A phenylalanine on a loop of corrinoid adenosyltransferase sat at the heart of this binding site, ringed by side chains from two helices of a 65-residue minibinder. All structures and binding effects here were computed rather than measured, and may be mistaken.

Target: MPRLTRITTRKGDDGSTSLAGGQRIPKDAARIEACGTVDELNSVLGAVRAARPCAVVDAALARVQNDLFYLGCDLCYREDDKNKPLPTIESRHIERLESEQERLLAQLEPLANFVLPGGTPAAAQLHVARTVCRRAERRVVALARGEKIGPHAIPYLNRLGDLLFTLARCENREAGFADELWDSRR

Starting binder: MKNYTLEEMKEFLYSIVDGLPDDMRSQFYHSIKRLNEKQAIKMGETLAEVFEGTELEEKIKKFLE

In silico complex, binder last:
């Protein structure tokens, strides 16, 4: 059999792609949607950081971006294919989000009105990231209905959505920008 | 005198907020623990405005009386 090194490859042209374990599945399969949405979330966080948020927000996002890379790896392997050490999301990553959330909330006034998303460019993009995070969570939930997944992916994304909202509030406060509140009577 | 303590108001607010979609819920959920009485009444008023015209509006308003 000839050794075949193709001059060009068209992998993916047929609407399929590979899982990290080498399986070929349609690009819109639930696992690929979940992984792709986590990748999109991480890209949006990069855009937030490019808008130069305050140091506390930037540091938090740097840690989250590292976690999301490992979360994407966790999701791309089927559970039955995890026969070697892999980066995974663990309970300690969730606990770190919860701890950071509490520390940040202690510096903010409790809300009694809904906040309209917006503010500085970084805060507005944090609100976009929050909504992408909620969509990533829904995609992972959909995946979990049909396939086994690790136990920490959904809780991590759930906590991250809450943290991104809080970071947007922190960013606006640090910049001296008051959050705009919903007013049903206007 | 009011019919409900601050802690009873917070429990009521949790029950309403827990039923909201994730993005609306997360705005209020983490604040409820730290509300004073005036802030709890204000949150209840905001929620009543959200549910204007529904049975839930009436339930919230009756609780806050």
């Amino acid at each position: 059999m000839p050794r075949l090194t193709r001059i060009t490859t068209r992998k993916g042209d047929d609407g399929s792609t590979s899982l990290a374990g080498g399986q070929r599945i349609p690009k819109d399969a639930a696992r690929i949607e979940a992984c792709g949405t986590v990748d999109e979330l991480n890209s949006v966080l990069g855009a937030v950081r490019a808008a130069r948020p305050c140091a506390v927000v930037d540091a938090a996002l740097a840690r989250v971006q590292n976690d999301l890379f490992y979360l994407g790896c966790d999701l791309c392997y089927r559970e039955d294919d995890k026969n070697k050490p892999l980066p995974t999301i663990e309970s300690r990553h969730i606990e770190r989000l919860e701890s950071e959330q509490e520390r940040l909330l202690a510096q903010l006034e409790p809300l009694a009105n809904f906040v309209l998303p917006g503010g500085t460019p970084a805060a507005a993009q944090l609100h976009v990231a929050r909504t992408v995070c909620r969509r990533a969570e829904r995609r992972v939930v959909a995946l979990a209905r049909g396939e086994k997944i690790g136990p920490h992916a959904i809780p991590y994304l759930n906590r991250l959505g809450d943290l991104l909202f809080t970071l947007a509030r922190c960013e606006n406060r640090e910049a001296g920008f008051a959050d705009e509140l919903w007013d049903s009577r206007r | 005198m009011k019919n409900y303590t601050l802690e009873e108001m917070k429990e009521f607010l949790y029950s309403i907020v827990d039923g909201l979609p994730d993005d609306m819920r997360s705005q209020f959920y983490h604040s409820i623990k730290r509300l004073n009485e005036k802030q709890a009444i204000k949150m209840g008023e905001t929620l009543a405005e959200v549910f204007e015209g529904t049975e839930l509006e009436e339930k919230i308003k009756k609780f806050l009386e």

Each step made one or more swaps in the reference, the best binder so far. Swapped residues are the binder's, and the partners they touch are the target's.

Step 1 tried S31W+M43S. Ser31, on helix 2, nestled against Pro110 and Leu111, hydrogen bonding to the latter's backbone; Met43, on helix 3, touched Ala112. With both in place, the binder was predicted to underperform the reference badly. No reliable pose emerged, perhaps because tryptophan was too bulky, though either swap could be responsible.

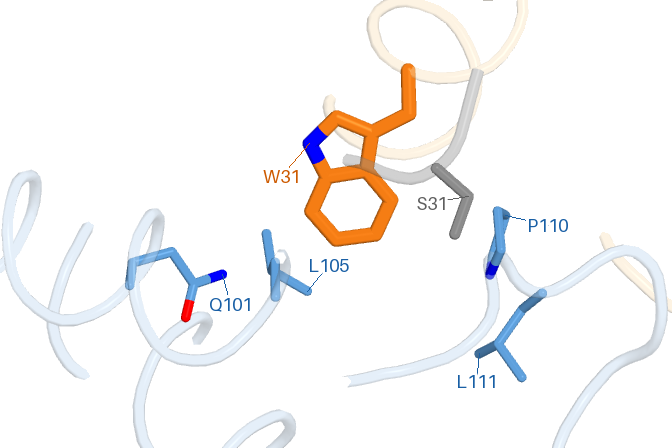
S31W overlaid on the earlier pose, with the old side chain gray, the new one orange, and target residues including Pro110 and Leu111 blue. Throughout, dashed lines are the polar contacts of just the one model drawn; the text goes by what most predictions agree on, which may be fewer bonds.

Step 2 was S26T, at a helix 2 serine that hydrogen bonded to Arg134. The predicted effect was roughly neutral. Threonine kept that bond, added one to Asp162 and touched Phe165, but the extra contacts brought no clear benefit, and serine stayed.

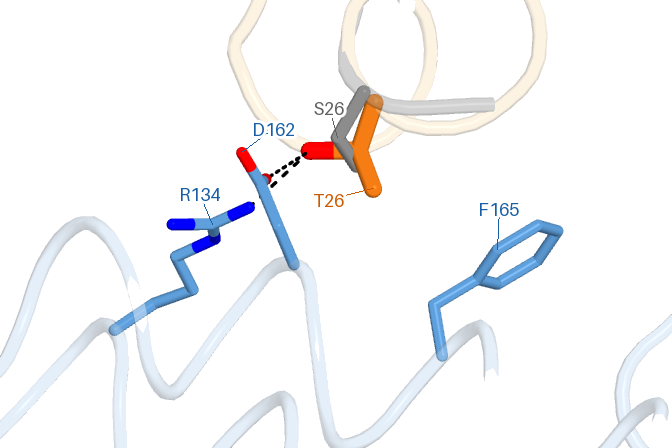
S26T beside target Arg134, Asp162 and Phe165.

Step 3 combined D22Y+F28L+L35R+E49A. Asp22 lay near the like-charged Glu137, Phe28 covered Leu111 through Phe114, Leu35 grazed Pro110, and Glu49 met Trp182 and Ser184. Grafting these onto the reference greatly loosened its modelled grip, leaving no dependable pose and no identifiable culprit.

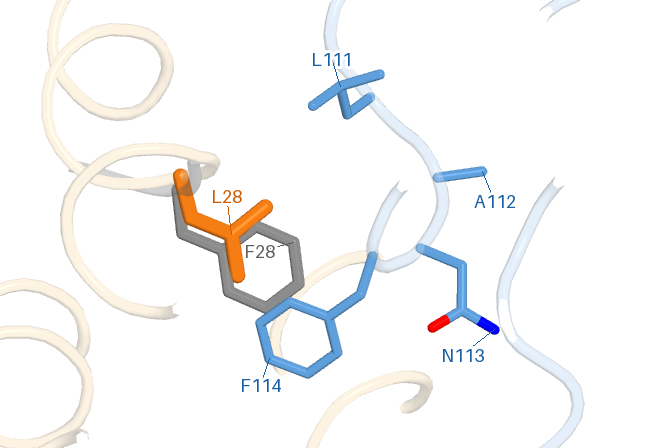
F28L along target Leu111 through Phe114.

Step 4 made M43F alone, replacing the methionine against Ala112. The variant was expected to bind far less tightly. Its placement was uncertain; a rigid ring may not fit where a flexible chain did.

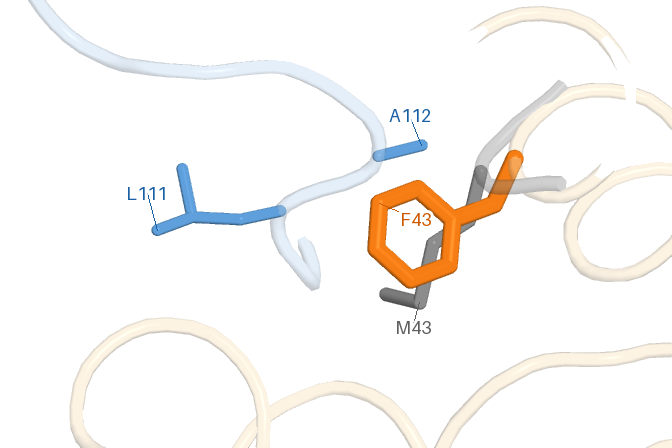
M43F near target Leu111 and Ala112.

Step 5 tried Q39K+V50A on helix 3. Gln39 brushed Glu109, Pro110 and Ala112, while Val50 rested on Phe114 and Trp182. With this pair, predicted binding fell far below the reference, without a convincing pose. Alanine may have been too small to cover the two aromatic rings.

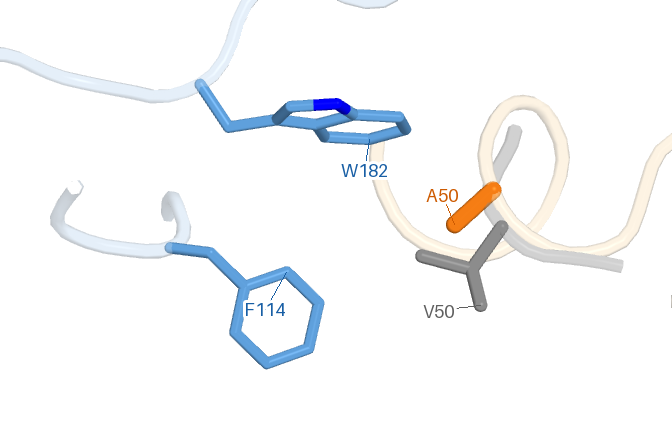
V50A overlaid on the earlier pose, by target Phe114 and Trp182.

Step 6 tried Q39K+T46V. Further along helix 3 from the lightly engaged Gln39, Thr46 hydrogen bonded to Asn113 and the Ala112 backbone and touched Phe114 and Trp182. The predicted effect was an improvement, making this the reference. Lys39 formed a salt bridge with Glu109 and bonded to the Pro110 backbone, Val46 lay against Asn113, Phe114 and Trp182, and binder Arg34 gained packing against Leu105. Either the charge pairing or a greasier surface beside the rings could have helped. Lysine's acceptance here also cast suspicion on V50A in step 5.

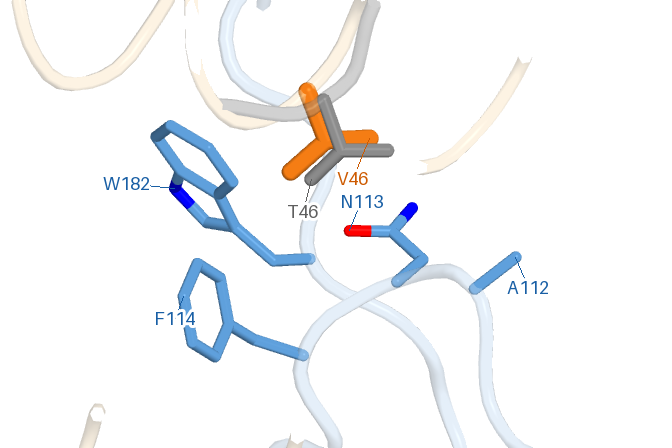
T46V among target Ala112, Asn113, Phe114 and Trp182.

Step 7, R34V, replaced a loop arginine that bonded to the Leu105 backbone and leaned on Leu105 and Pro110. Grafting it in loosened the computed grip. Valine kept only Pro110, presumably lacking arginine's reach and hydrogen bond donors.

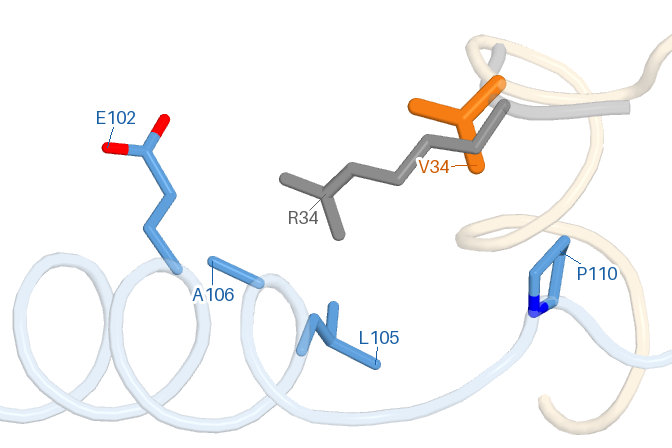
R34V near target Leu105 and Pro110.

Step 8 bundled F28L+M43F+E49N+E52K. Phe28 touched Ala112 through Phe114, Met43 touched Ala112, Glu49 now paired with Arg185, and Glu52 had no steady partner. The variant was expected to bind much more weakly and could not be placed reliably. M43F, already damaging alone, was the likeliest suspect.

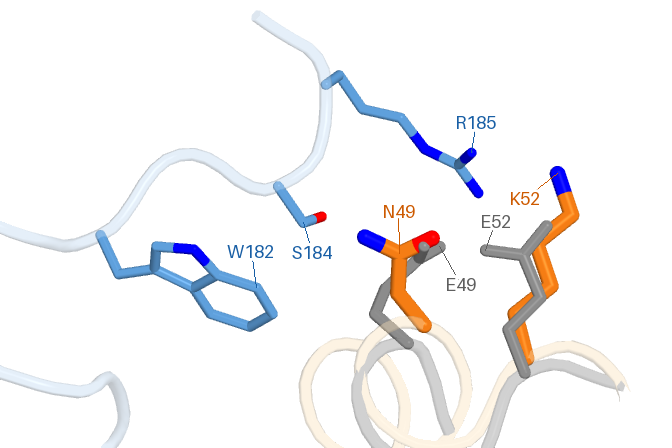
E49N+E52K overlaid on the earlier pose, with target Trp182, Ser184 and Arg185.

Step 9, S26T+F28H, changed the serine bonded to Arg134 and the ring beside Phe114. With these in place, the binder fell far short of the reference in the predictions, with no settled pose. Since S26T had been neutral earlier, the more polar histidine probably suited this hydrophobic contact poorly.

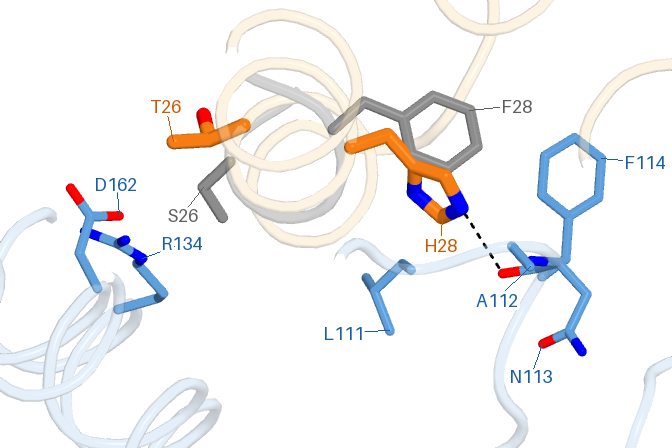
S26T+F28H with target Phe114, Arg134 and Asp162.

Step 10 made L20R+V46P+E49R+E52D. Leu20 skimmed Phe114, Val46 met both aromatic rings, Glu49 paired with Arg185, and Glu52 lacked a partner. The predicted effect was a large reduction in binding, with no trustworthy pose. Proline may have disrupted helix 3, and Arg49 may have repelled target Arg185.

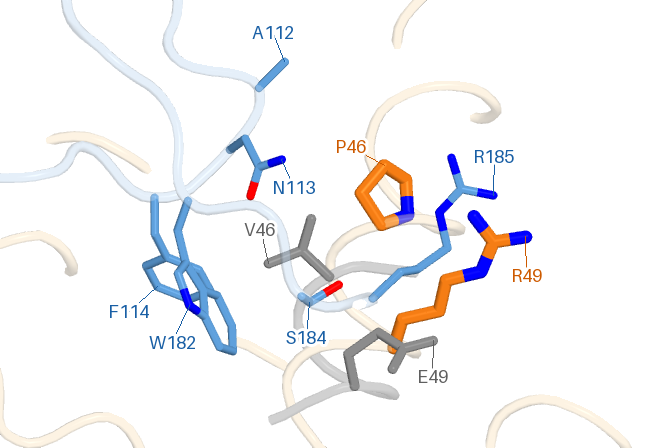
V46P+E49R near target Phe114, Trp182 and Arg185.

Step 11, S31F+V46L, enlarged the serine against Leu111 and the valine against Phe114 and Trp182. Adding the pair sharply weakened the modelled grip and left the pose unresolved. As in step 1, crowding at position 31 was plausible but not isolated.

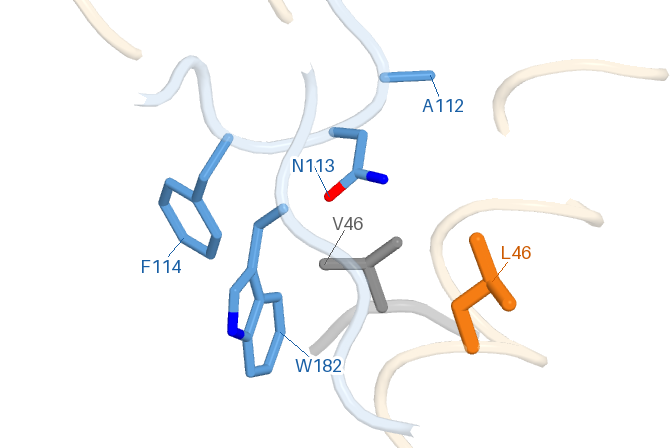
V46L overlaid on the earlier pose, beside target Phe114 and Trp182.

Step 12 was M24K+K39R. Met24, on helix 2, touched Phe114, and Lys39 paired with Glu109. The variant was expected to bind far less tightly, and no firm pose appeared. K39R preserved the charge, so putting lysine against the target's phenylalanine seemed the likelier problem.

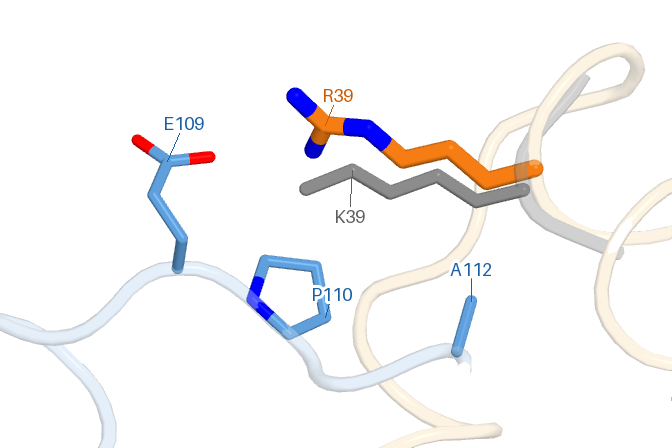
K39R overlaid on the earlier pose, near target Glu109 and Pro110.

Step 13 tried F28L alone, replacing the helix 2 ring that touched Ala112, Asn113 and Phe114. With leucine in place, the binder was predicted to outperform the reference, and replaced it. Leu28 kept Asn113 and Phe114 but lost Ala112, and binder Arg34 stopped packing against Leu105. Those losses don't explain the gain, though a smaller hydrophobic side chain may fit more comfortably. Its companions probably caused the declines in steps 3 and 8.

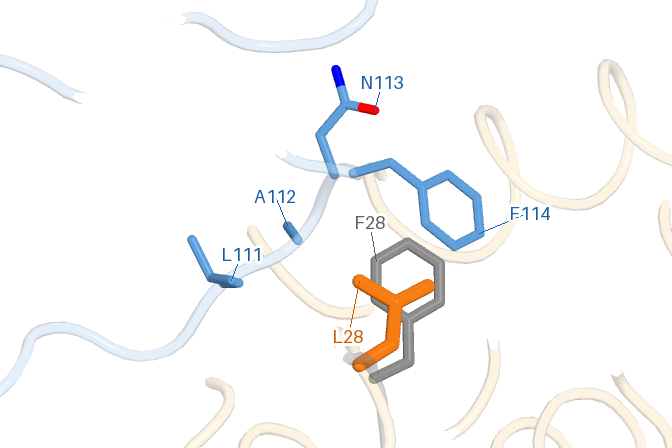
F28L beside target Ala112, Asn113 and Phe114.

Step 14 combined L35I+G44A+E52K+F63Y. Leu35, in a loop, grazed Pro110 and Leu111; the others had no steady target contact. The computed effect was an improvement, and all four were carried forward. Ile35 settled against Pro110, while the other three stayed off the interface. Binder Lys33 and Arg34 both formed salt bridges with Glu102, and Arg34 met Ala106, giving up its backbone bonds and Pro110 contact. A repositioned loop might explain the gain, but no single swap could be credited.

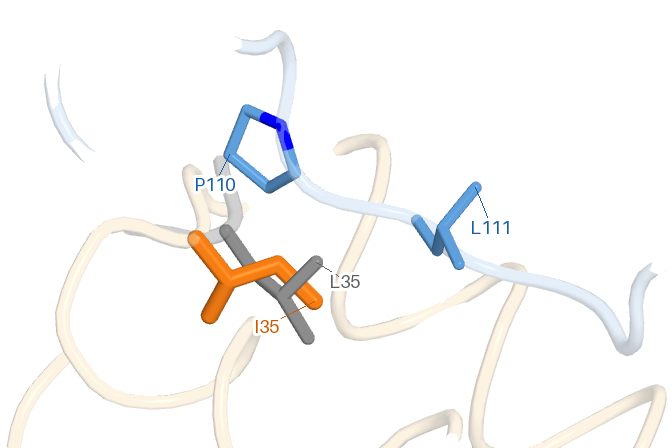
L35I next to target Pro110 and Leu111.

Step 15, Q27R, changed a helix 2 glutamine that touched Phe114 and Phe165 and bonded to the Val115 backbone. Grafting in arginine greatly loosened the predicted grip, leaving no credible pose. A longer, charged side chain probably could not reproduce that fit.

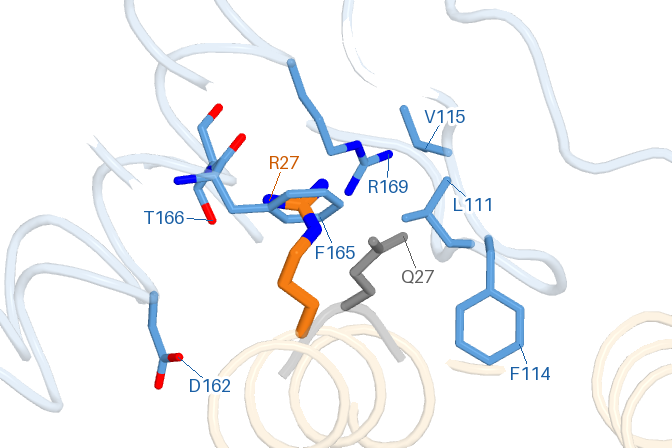
Q27R overlaid on the earlier pose, among target Phe114, Val115, Phe165 and Arg169.

Step 16 made L28F+I35L+K42R+V46A. Leu28 and Val46 both touched Asn113 and Phe114, Ile35 met Pro110, and Lys42 met Ala112. The variant was expected to bind much less tightly, with its position uncertain. Shrinking Val46 may have cost packing, although the other swaps clouded the cause.

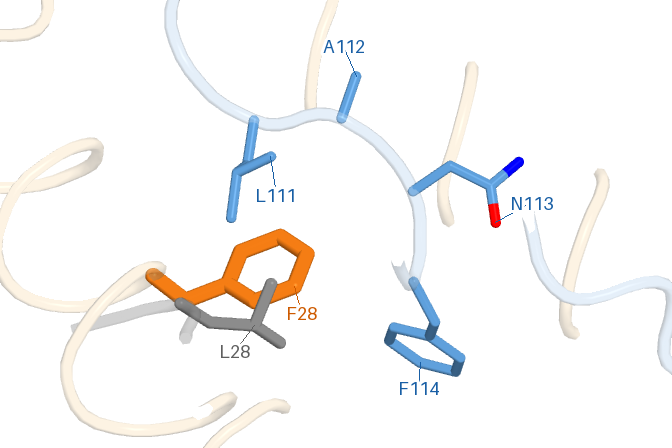
L28F along target Leu111 through Phe114.

Step 17 isolated L28F, at the leucine against Asn113 and Phe114. With phenylalanine back, the binder was predicted to underperform the reference. The ring regained Ala112, but binder Leu20 lost its contact with Phe114. This agreed with step 13 and suggested that leucine leaves its neighbors more room.

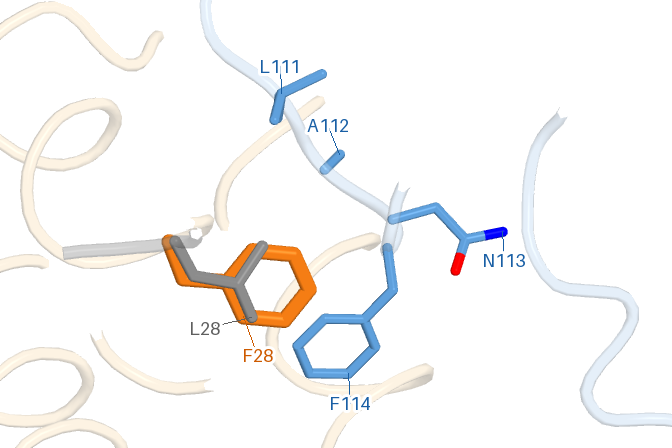
L28F beside target Ala112, Asn113 and Phe114.

Step 18 tried N3G+D23S+K33P+V46T. Asn3 had no steady partner, Asp23 paired with Arg130 and Arg134, Lys33 paired with Glu102, and Val46 lay against the aromatic rings. The predicted effect was a reduction in binding. Ser23 only brushed Arg130, Gly3 and Pro33 made no lasting contact, and binder Lys39 lost Ala112. Thr46 regained its Ala112 backbone bond, but the missing salt bridges plausibly mattered more.

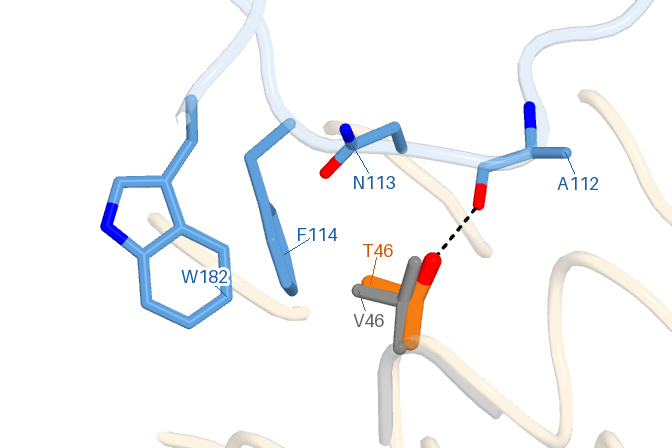
V46T among target Ala112, Asn113, Phe114 and Trp182.

The best design overall came from step 14. It carried F28L+L35I+Q39K+G44A+T46V+E52K+F63Y and was predicted to bind far better than the start, with a confidently modelled interface.

Final binder: MKNYTLEEMKEFLYSIVDGLPDDMRSQLYHSIKRINEKKAIKMAEVLAEVFKGTELEEKIKKYLE

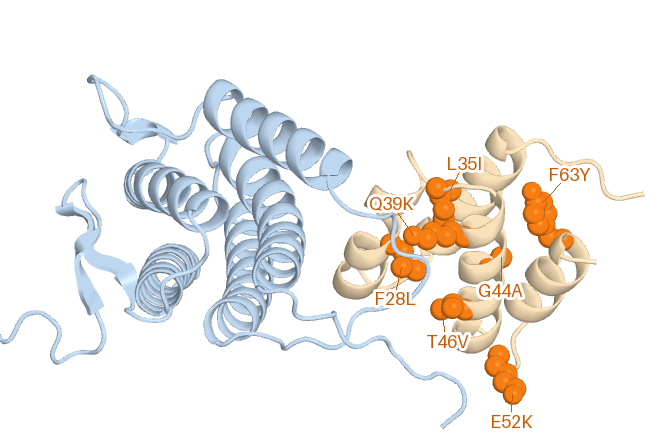
The final complex, with the target pale blue, the binder pale orange and side chains changed from the start as orange spheres.

The predictions favor a close-fitting hydrophobic patch around target Phe114 and Trp182, built from binder Leu20, Met24, Leu28, Val46 and Val50, with leucine preferred over phenylalanine at 28. Along the target's loop, they favor keeping binder Gln27 and a small Ser31 for backbone hydrogen bonds, and a flexible Met43. Around the edge, the favored design matched charges: binder Asp23 with target Arg130 and Arg134, binder Lys33 and Arg34 with Glu102, and binder Lys39 with Glu109.

The clearest things to avoid in the binder are arginine at 27, valine at 34 and phenylalanine at 43. Combined swaps also argue, less directly, against large rings at 31, losing the edge salt bridges, and putting charged residues, histidine, proline or alanine into the hydrophobic patch.